Engineer: What surface does this antibody Fv cover on YjdB, an uncharacterized Bacillus subtilis protein?

The target sequence: HEINSTPTEVKNISISPTHVIKIQDYNLPLKVGETYSVKNNSATRYWTDNQKVAEVDQNGLVTAKSKGKATITLFKGTAVFGKVYVTVY

The starting design: VH: EVQLVQSGAEVKKPGESLKISCKGSGYTSNPYEIGWVRQMPGKGLEWMGDIYMKTSSTTYSEKFKVQVTISADKSISTAYLQWSSLKASDTAMYYCARFQFPENDIDVVVAAYWGQGTLVTVSS VL: DIVMTQTPLSLSVTPGQPASISCRSSQSLLDDDGNNHLHWYLQKPGQSPQLLIYKASNRFSGVPDRFSGSGSGTDFTLKISRVEAEDVGVYYCSQTATEHVTFGQGTKVEIK

In silico complex, binder last:
Amino acid sequence: HEINSTPTEVKNISISPTHVIKIQDYNLPLKVGETYSVKNNSATRYWTDNQKVAEVDQNGLVTAKSKGKATITLFKGTAVFGKVYVTVY
Amino acid sequence: EVQLVQSGAEVKKPGESLKISCKGSGYTSNPYEIGWVRQMPGKGLEWMGDIYMKTSSTTYSEKFKVQVTISADKSISTAYLQWSSLKASDTAMYYCARFQFPENDIDVVVAAYWGQGTLVTVSS
Amino acid sequence: DIVMTQTPLSLSVTPGQPASISCRSSQSLLDDDGNNHLHWYLQKPGQSPQLLIYKASNRFSGVPDRFSGSGSGTDFTLKISRVEAEDVGVYYCSQTATEHVTFGQGTKVEIK
């Protein structure tokens, strides 16, 4: 099992130190009324801290509602997977 | 002001079913999940899985995935942990915890609030 | 799953003296935006766990400033500058970097 073979070697490899698996946060400027998809296939849910400025649906579609700032959080289960800093102008 | 109140202690026999509950109270706009954590007698904490109350979406630890069912009734702000057939090895303290952003920090999720625990004893 | 390893597993401290607990993770908990997804909890005897430190070094609301956290990546430390009787219990590090939450084995702190 662990003595040889490629499948065993894959399971038995030393884990390389890596960063938390997430997307890097980014800025998203939108005009009032614009939509933009922040969908990521690894994300399981989306949340906005300011739905009056920017809404996000369960599929990751952001709708700019009014001028201001909102932060969209992408989650993978409990883990914070990414953030999108929306500025609506 | 966030509180999690769990159902009372249970004494069961092997093969019996069981459903324990965790009822949340206190307002928050912070997004959260309810997670279940096992602590066997004299042992450490083991995360079992969690549920997003809004959609009932669950994530399970591989160890517990086929052993328990996590569910919720959002109308009464209650999460459940359920066994179809208990084993003596299920004897443990079971905590629920609310996984959310800590305070105003949106970079991470933490187990910010914990229930009082439900002791489950399974013996012949 | 990310394995969290604490040392020591048990610590006996004279009241008023400092204590230090180490936590190592099998993978880096540092994300590309510079945040460590590492947290510390205390479970006092007969009680539920309570959050002490989040994001490696931030004290949660109500936690005394004698508790401090440090470290990054895979190596983290919790320090208690002057241990008091109310600090006895089991300390756990935990990560929320992935969808599968894990805890260290715990470090039992006692007063001698």

Analyst: It covers strands bearing Arg45, Trp47 and Phe75, plus loops around Val20 and Thr78. Binder residues are marked HC or LC for heavy or light chain; unmarked residues are the target's. Numbering is sequential along each chain. All structures and binding outcomes here are predictions, unsupported by experiment.

Engineer: What does LC Gln27Lys do in CDR-L1?

Analyst: Computed binding is about unchanged, so the starting design stays. Glutamine grazes Thr18, whereas lysine rests against His19, but contacts with Val20 are lost elsewhere.

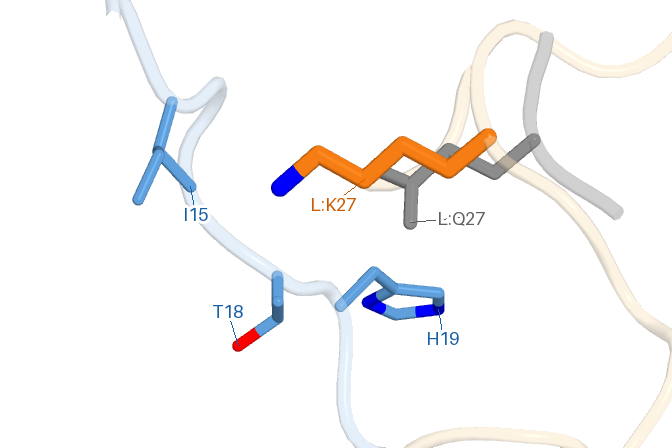
LC Gln27Lys near Thr18 and His19, with the old side chain gray, the new orange and target residues blue. Only one of the repeated predictions is pictured each time, with dashes for its possible hydrogen bonds; some don't hold up in repeat predictions, and the text doesn't count them.

Engineer: And HC Phe101Trp with LC Thr98Lys?

Analyst: This mutant is predicted to bind far worse. The CDR-H3 phenylalanine lies against Trp47, Thr73 and Phe75, while the CDR-L3 threonine skims Ala79. Tryptophan may be too bulky, but the mutant cannot be placed reliably, and neither substitution is isolated.

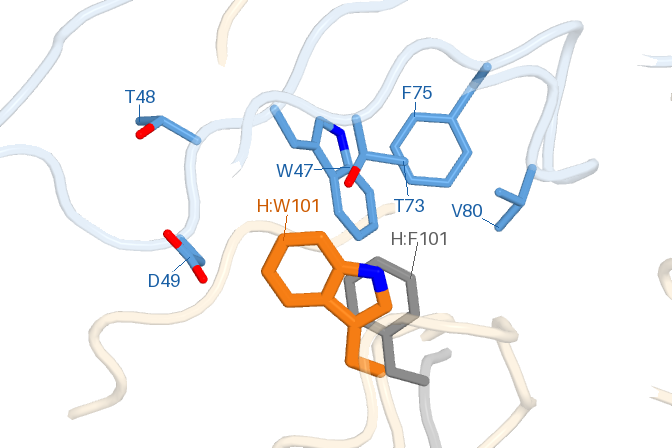
HC Phe101Trp beside Trp47, Thr73 and Phe75.

Engineer: What about HC Tyr52Glu with HC Val109Ile?

Analyst: Computed binding goes down. In CDR-H2, glutamate touches Arg45 as tyrosine does, without forming a salt bridge. In CDR-H3, isoleucine adds Phe75 to valine's Thr78 contact. Losses elsewhere, including HC Glu33's packing against Arg45, may outweigh that.

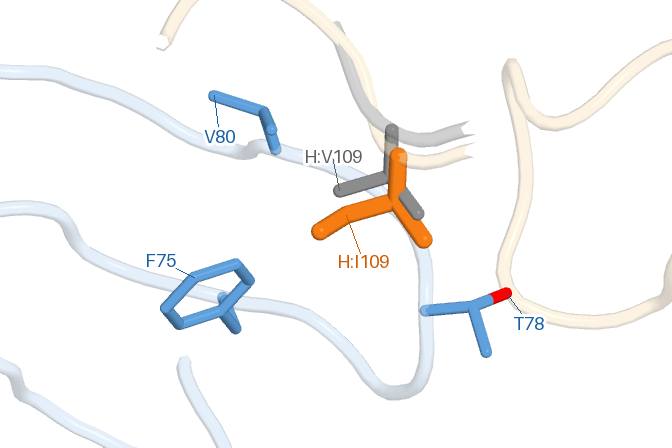
HC Val109Ile near Phe75, Thr78 and Val80.

Engineer: Suppose HC Glu33Thr accompanies HC Tyr52Asp?

Analyst: The pair is predicted to bind better and becomes the best design so far. In CDR-H1, threonine trades glutamate's Arg45 salt bridge for a hydrogen bond to Thr78. Aspartate takes over the bridge, where tyrosine offers only packing. The relocated charge may suit Arg45, though the two effects cannot be separated.

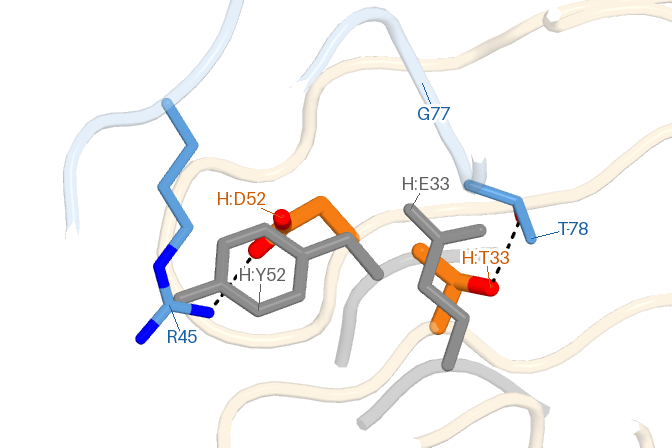
HC Glu33Thr and HC Tyr52Asp around Arg45 and Thr78.

Engineer: Building on that, how does HC Thr55Glu fare?

Analyst: Computed binding probably goes down, so threonine stays. It packs against Arg45, whereas glutamate only brushes Arg45 and Gln58. An acid near an arginine does not guarantee a salt bridge.

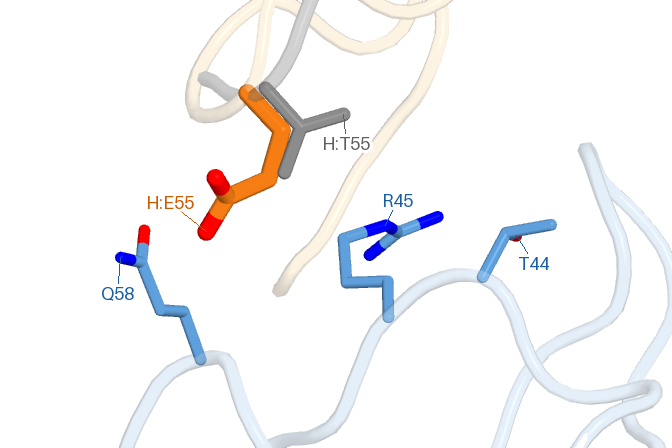
HC Thr55Glu near Arg45 and Gln58.

Engineer: And HC Ile106Leu with LC Asp32Ser?

Analyst: Predicted binding is similar, and neither is kept. Leucine retains isoleucine's contacts with Trp47 and Asp49 but loses Thr71 and a backbone hydrogen bond to Lys83. Serine, like aspartate, sits at the fringe near His19.

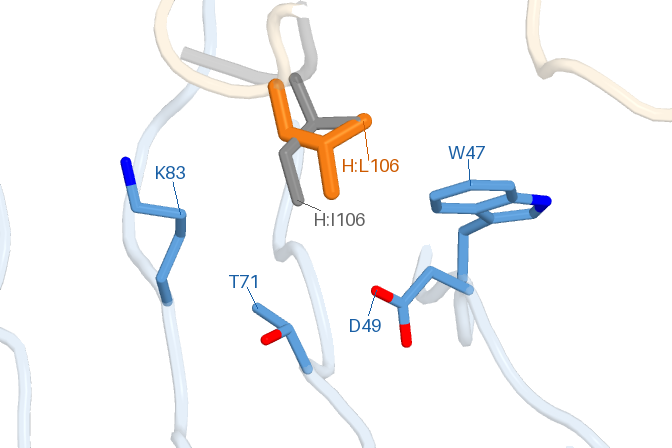
HC Ile106Leu among Trp47, Asp49, Thr71 and Lys83.

Engineer: What happens with LC His37Arg in CDR-L1?

Analyst: Computed binding goes up, making this the best design so far. Histidine scarcely reaches Val80; arginine lies against Val20 and Val80 and hydrogen-bonds to the Val80 backbone. Its long stem and polar tip plausibly suit that spot. The binder also shifts, and HC Asp50 gains a salt bridge with Arg45, which may contribute.

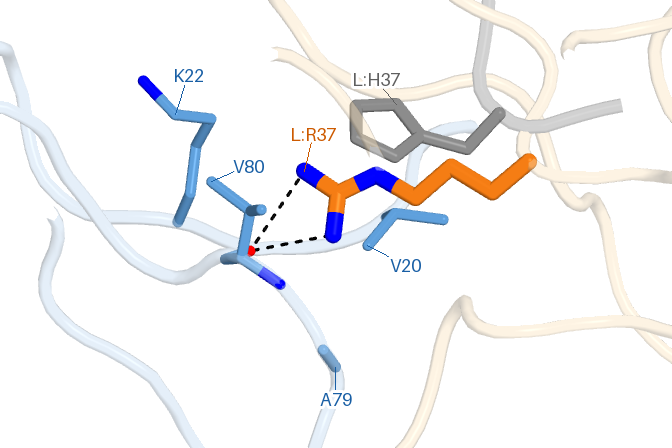
LC His37Arg beside Val20 and Val80.

Engineer: How about HC Thr33Phe, LC Asp33Lys and LC Thr98Ser together?

Analyst: Computed binding holds level, so none carries forward. Phenylalanine exchanges threonine's Trp47 contact for Arg45, Phe75 and Thr78. Lysine gives up aspartate's salt bridge with Lys22 but pairs with Asp25, previously a like-charged neighbour, and hydrogen-bonds to Tyr85. Serine remains peripheral. HC Asp107 loses its Lys83 salt bridge, so gains and losses may cancel.

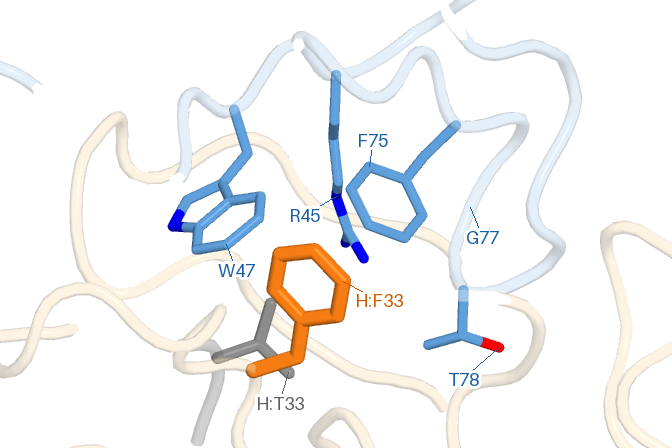
HC Thr33Phe among Arg45, Trp47, Phe75 and Thr78.

Engineer: And HC Val109Asp, LC Asp32Trp and LC Glu99Trp?

Analyst: Computed binding goes down sharply. Beforehand, valine nestles against Trp47, Phe75 and Thr78, aspartate skirts the His19 loop, and glutamate touches Lys76. Burying a charge against aromatic rings could be costly, but without a trustworthy mutant structure the cause stays open.

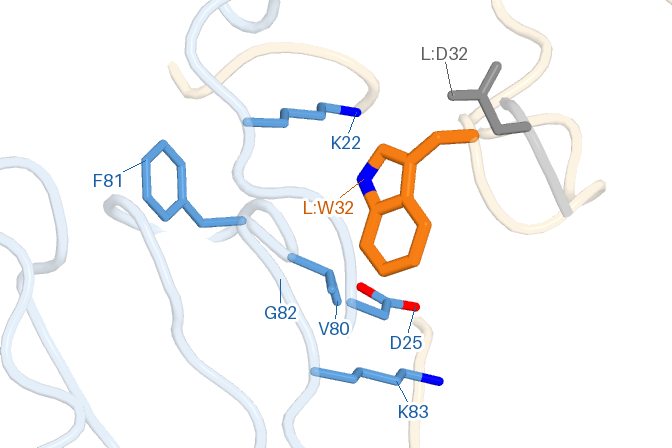
LC Asp32Trp near Lys22, Asp25 and Val80, with the old binder laid onto the new pose.

Engineer: What does reverting with HC Asp52Tyr do?

Analyst: It is predicted to bind about equally, so aspartate stays. Both residues touch Arg45, and tyrosine swaps a Trp47 hydrogen bond for one to the Tyr46 backbone. With HC Asp50 now pairing with Arg45, a charge here seems dispensable.

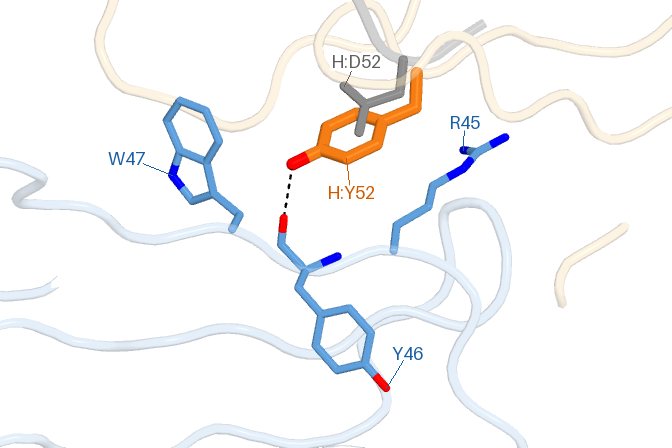
HC Asp52Tyr beside Arg45, Tyr46 and Trp47.

Engineer: And HC Asp52Tyr combined with HC Ser57Asn and LC Thr98Ser?

Analyst: Computed binding hardly moves, and the set is dropped. Tyrosine packs against Trp47 instead of hydrogen-bonding to it. Asparagine keeps serine's backbone hydrogen bond to Arg45 and adds another through its side chain, while LC Ser98 stays marginal. Elsewhere, HC Thr33 loses Trp47.

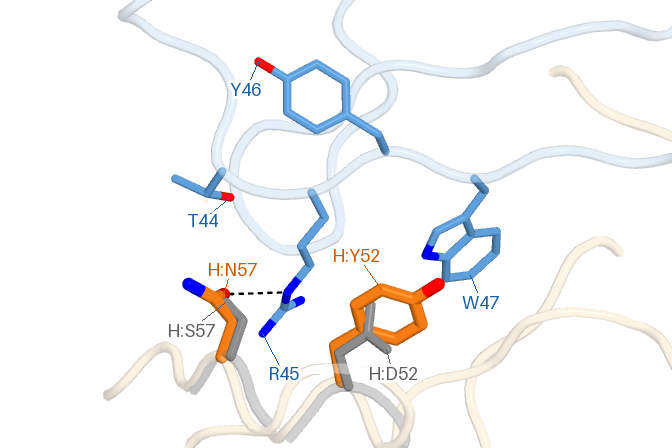
HC Asp52Tyr and HC Ser57Asn near Arg45 and Trp47.

Engineer: What about HC Ser57Asn with HC Ile106Leu?

Analyst: That mutant is predicted to bind worse. Asparagine touches Thr44 and lacks serine's bond to Arg45. Leucine replaces packing against Thr71 and Lys83 with a backbone hydrogen bond to Lys83. The salt bridge from HC Asp50 to Arg45 also disappears, possibly contributing.

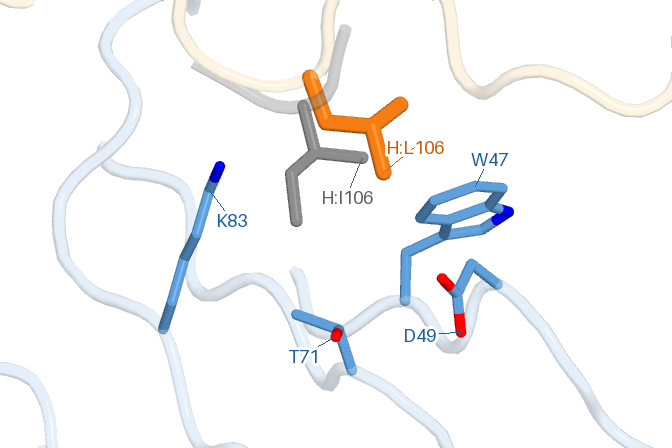
HC Ile106Leu near Trp47, Thr71 and Lys83.

Engineer: How do HC Thr33Gln and LC Arg37Met fare?

Analyst: They are predicted to bind far worse. Glutamine keeps threonine's Trp47 contact and adds hydrogen bonds to Arg45, Thr78 and the Gly77 backbone. Methionine makes no lasting contact, so losing arginine's hold on Val20 and Val80 is the likelier cause, though unproven.

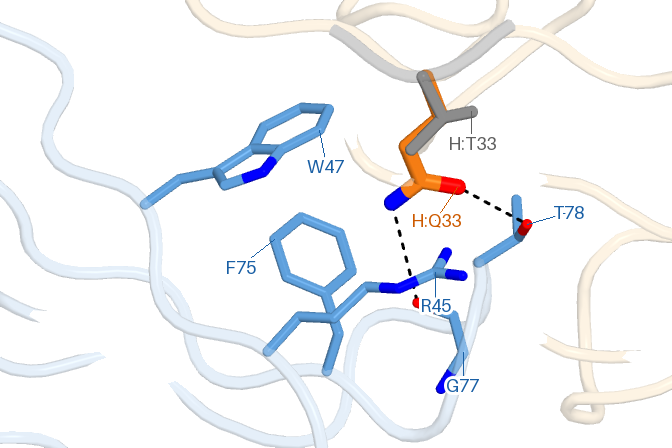
HC Thr33Gln among Arg45, Trp47, Gly77 and Thr78.

Engineer: And HC Thr33Phe, HC Ser56Gly and HC Ser57Asn?

Analyst: Computed binding goes up slightly, and all three are kept. Phenylalanine extends threonine's Trp47 contact to Arg45, Phe75 and Thr78. Asparagine retains the backbone bond to Arg45, adding packing and another hydrogen bond. Neither HC Ser56 nor its replacement steadily touches the target. Glycine might let the loop settle, but no substitution earns the credit alone.

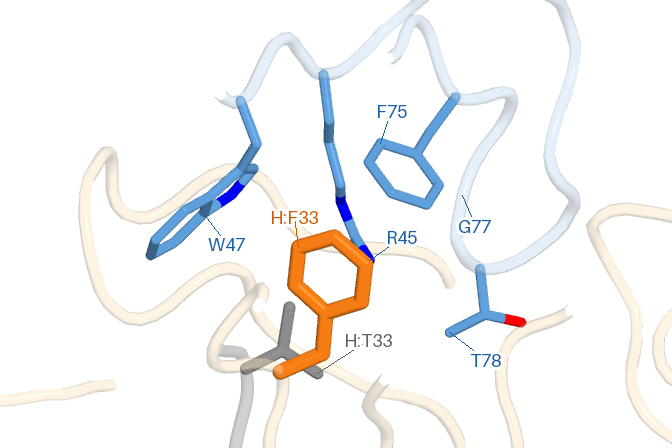
HC Thr33Phe beside Arg45, Trp47, Phe75 and Thr78.

Engineer: Which design is best overall?

Analyst: That last mutant, which is predicted to bind far better than the start. It carries HC Glu33Phe, HC Tyr52Asp, HC Ser56Gly, HC Ser57Asn and LC His37Arg.

Its sequence: VH: EVQLVQSGAEVKKPGESLKISCKGSGYTSNPYFIGWVRQMPGKGLEWMGDIDMKTGNTTYSEKFKVQVTISADKSISTAYLQWSSLKASDTAMYYCARFQFPENDIDVVVAAYWGQGTLVTVSS VL: DIVMTQTPLSLSVTPGQPASISCRSSQSLLDDDGNNRLHWYLQKPGQSPQLLIYKASNRFSGVPDRFSGSGSGTDFTLKISRVEAEDVGVYYCSQTATEHVTFGQGTKVEIK

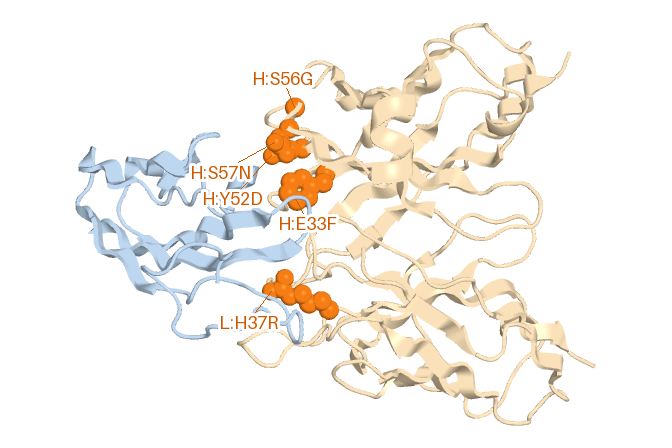
The final complex, with the target pale blue, the binder pale orange and side chains differing from the start as orange spheres.

Engineer: So what does this target want from a binder?

Analyst: The predictions favor nonpolar cover across Trp47, Phe75 and Thr78, supplied by HC Pro31, HC Phe33, HC Phe99, HC Phe101 and HC Val109. Around Arg45 they favor a well-placed acid, HC Asp50, with hydrogen-bonding partners such as HC Asn57 and HC Thr59. LC Arg37 offers the long, hydrogen-bond-donating side chain that appears to suit Val20 and Val80, while HC Asp107 and LC Asp33 pair with Lys83 and Lys22, respectively.

They argue against simply adding glutamates around Arg45. With less certainty, because the substitutions come in combinations, they also discourage enlarging HC Phe101, charging HC Val109 or replacing LC Arg37.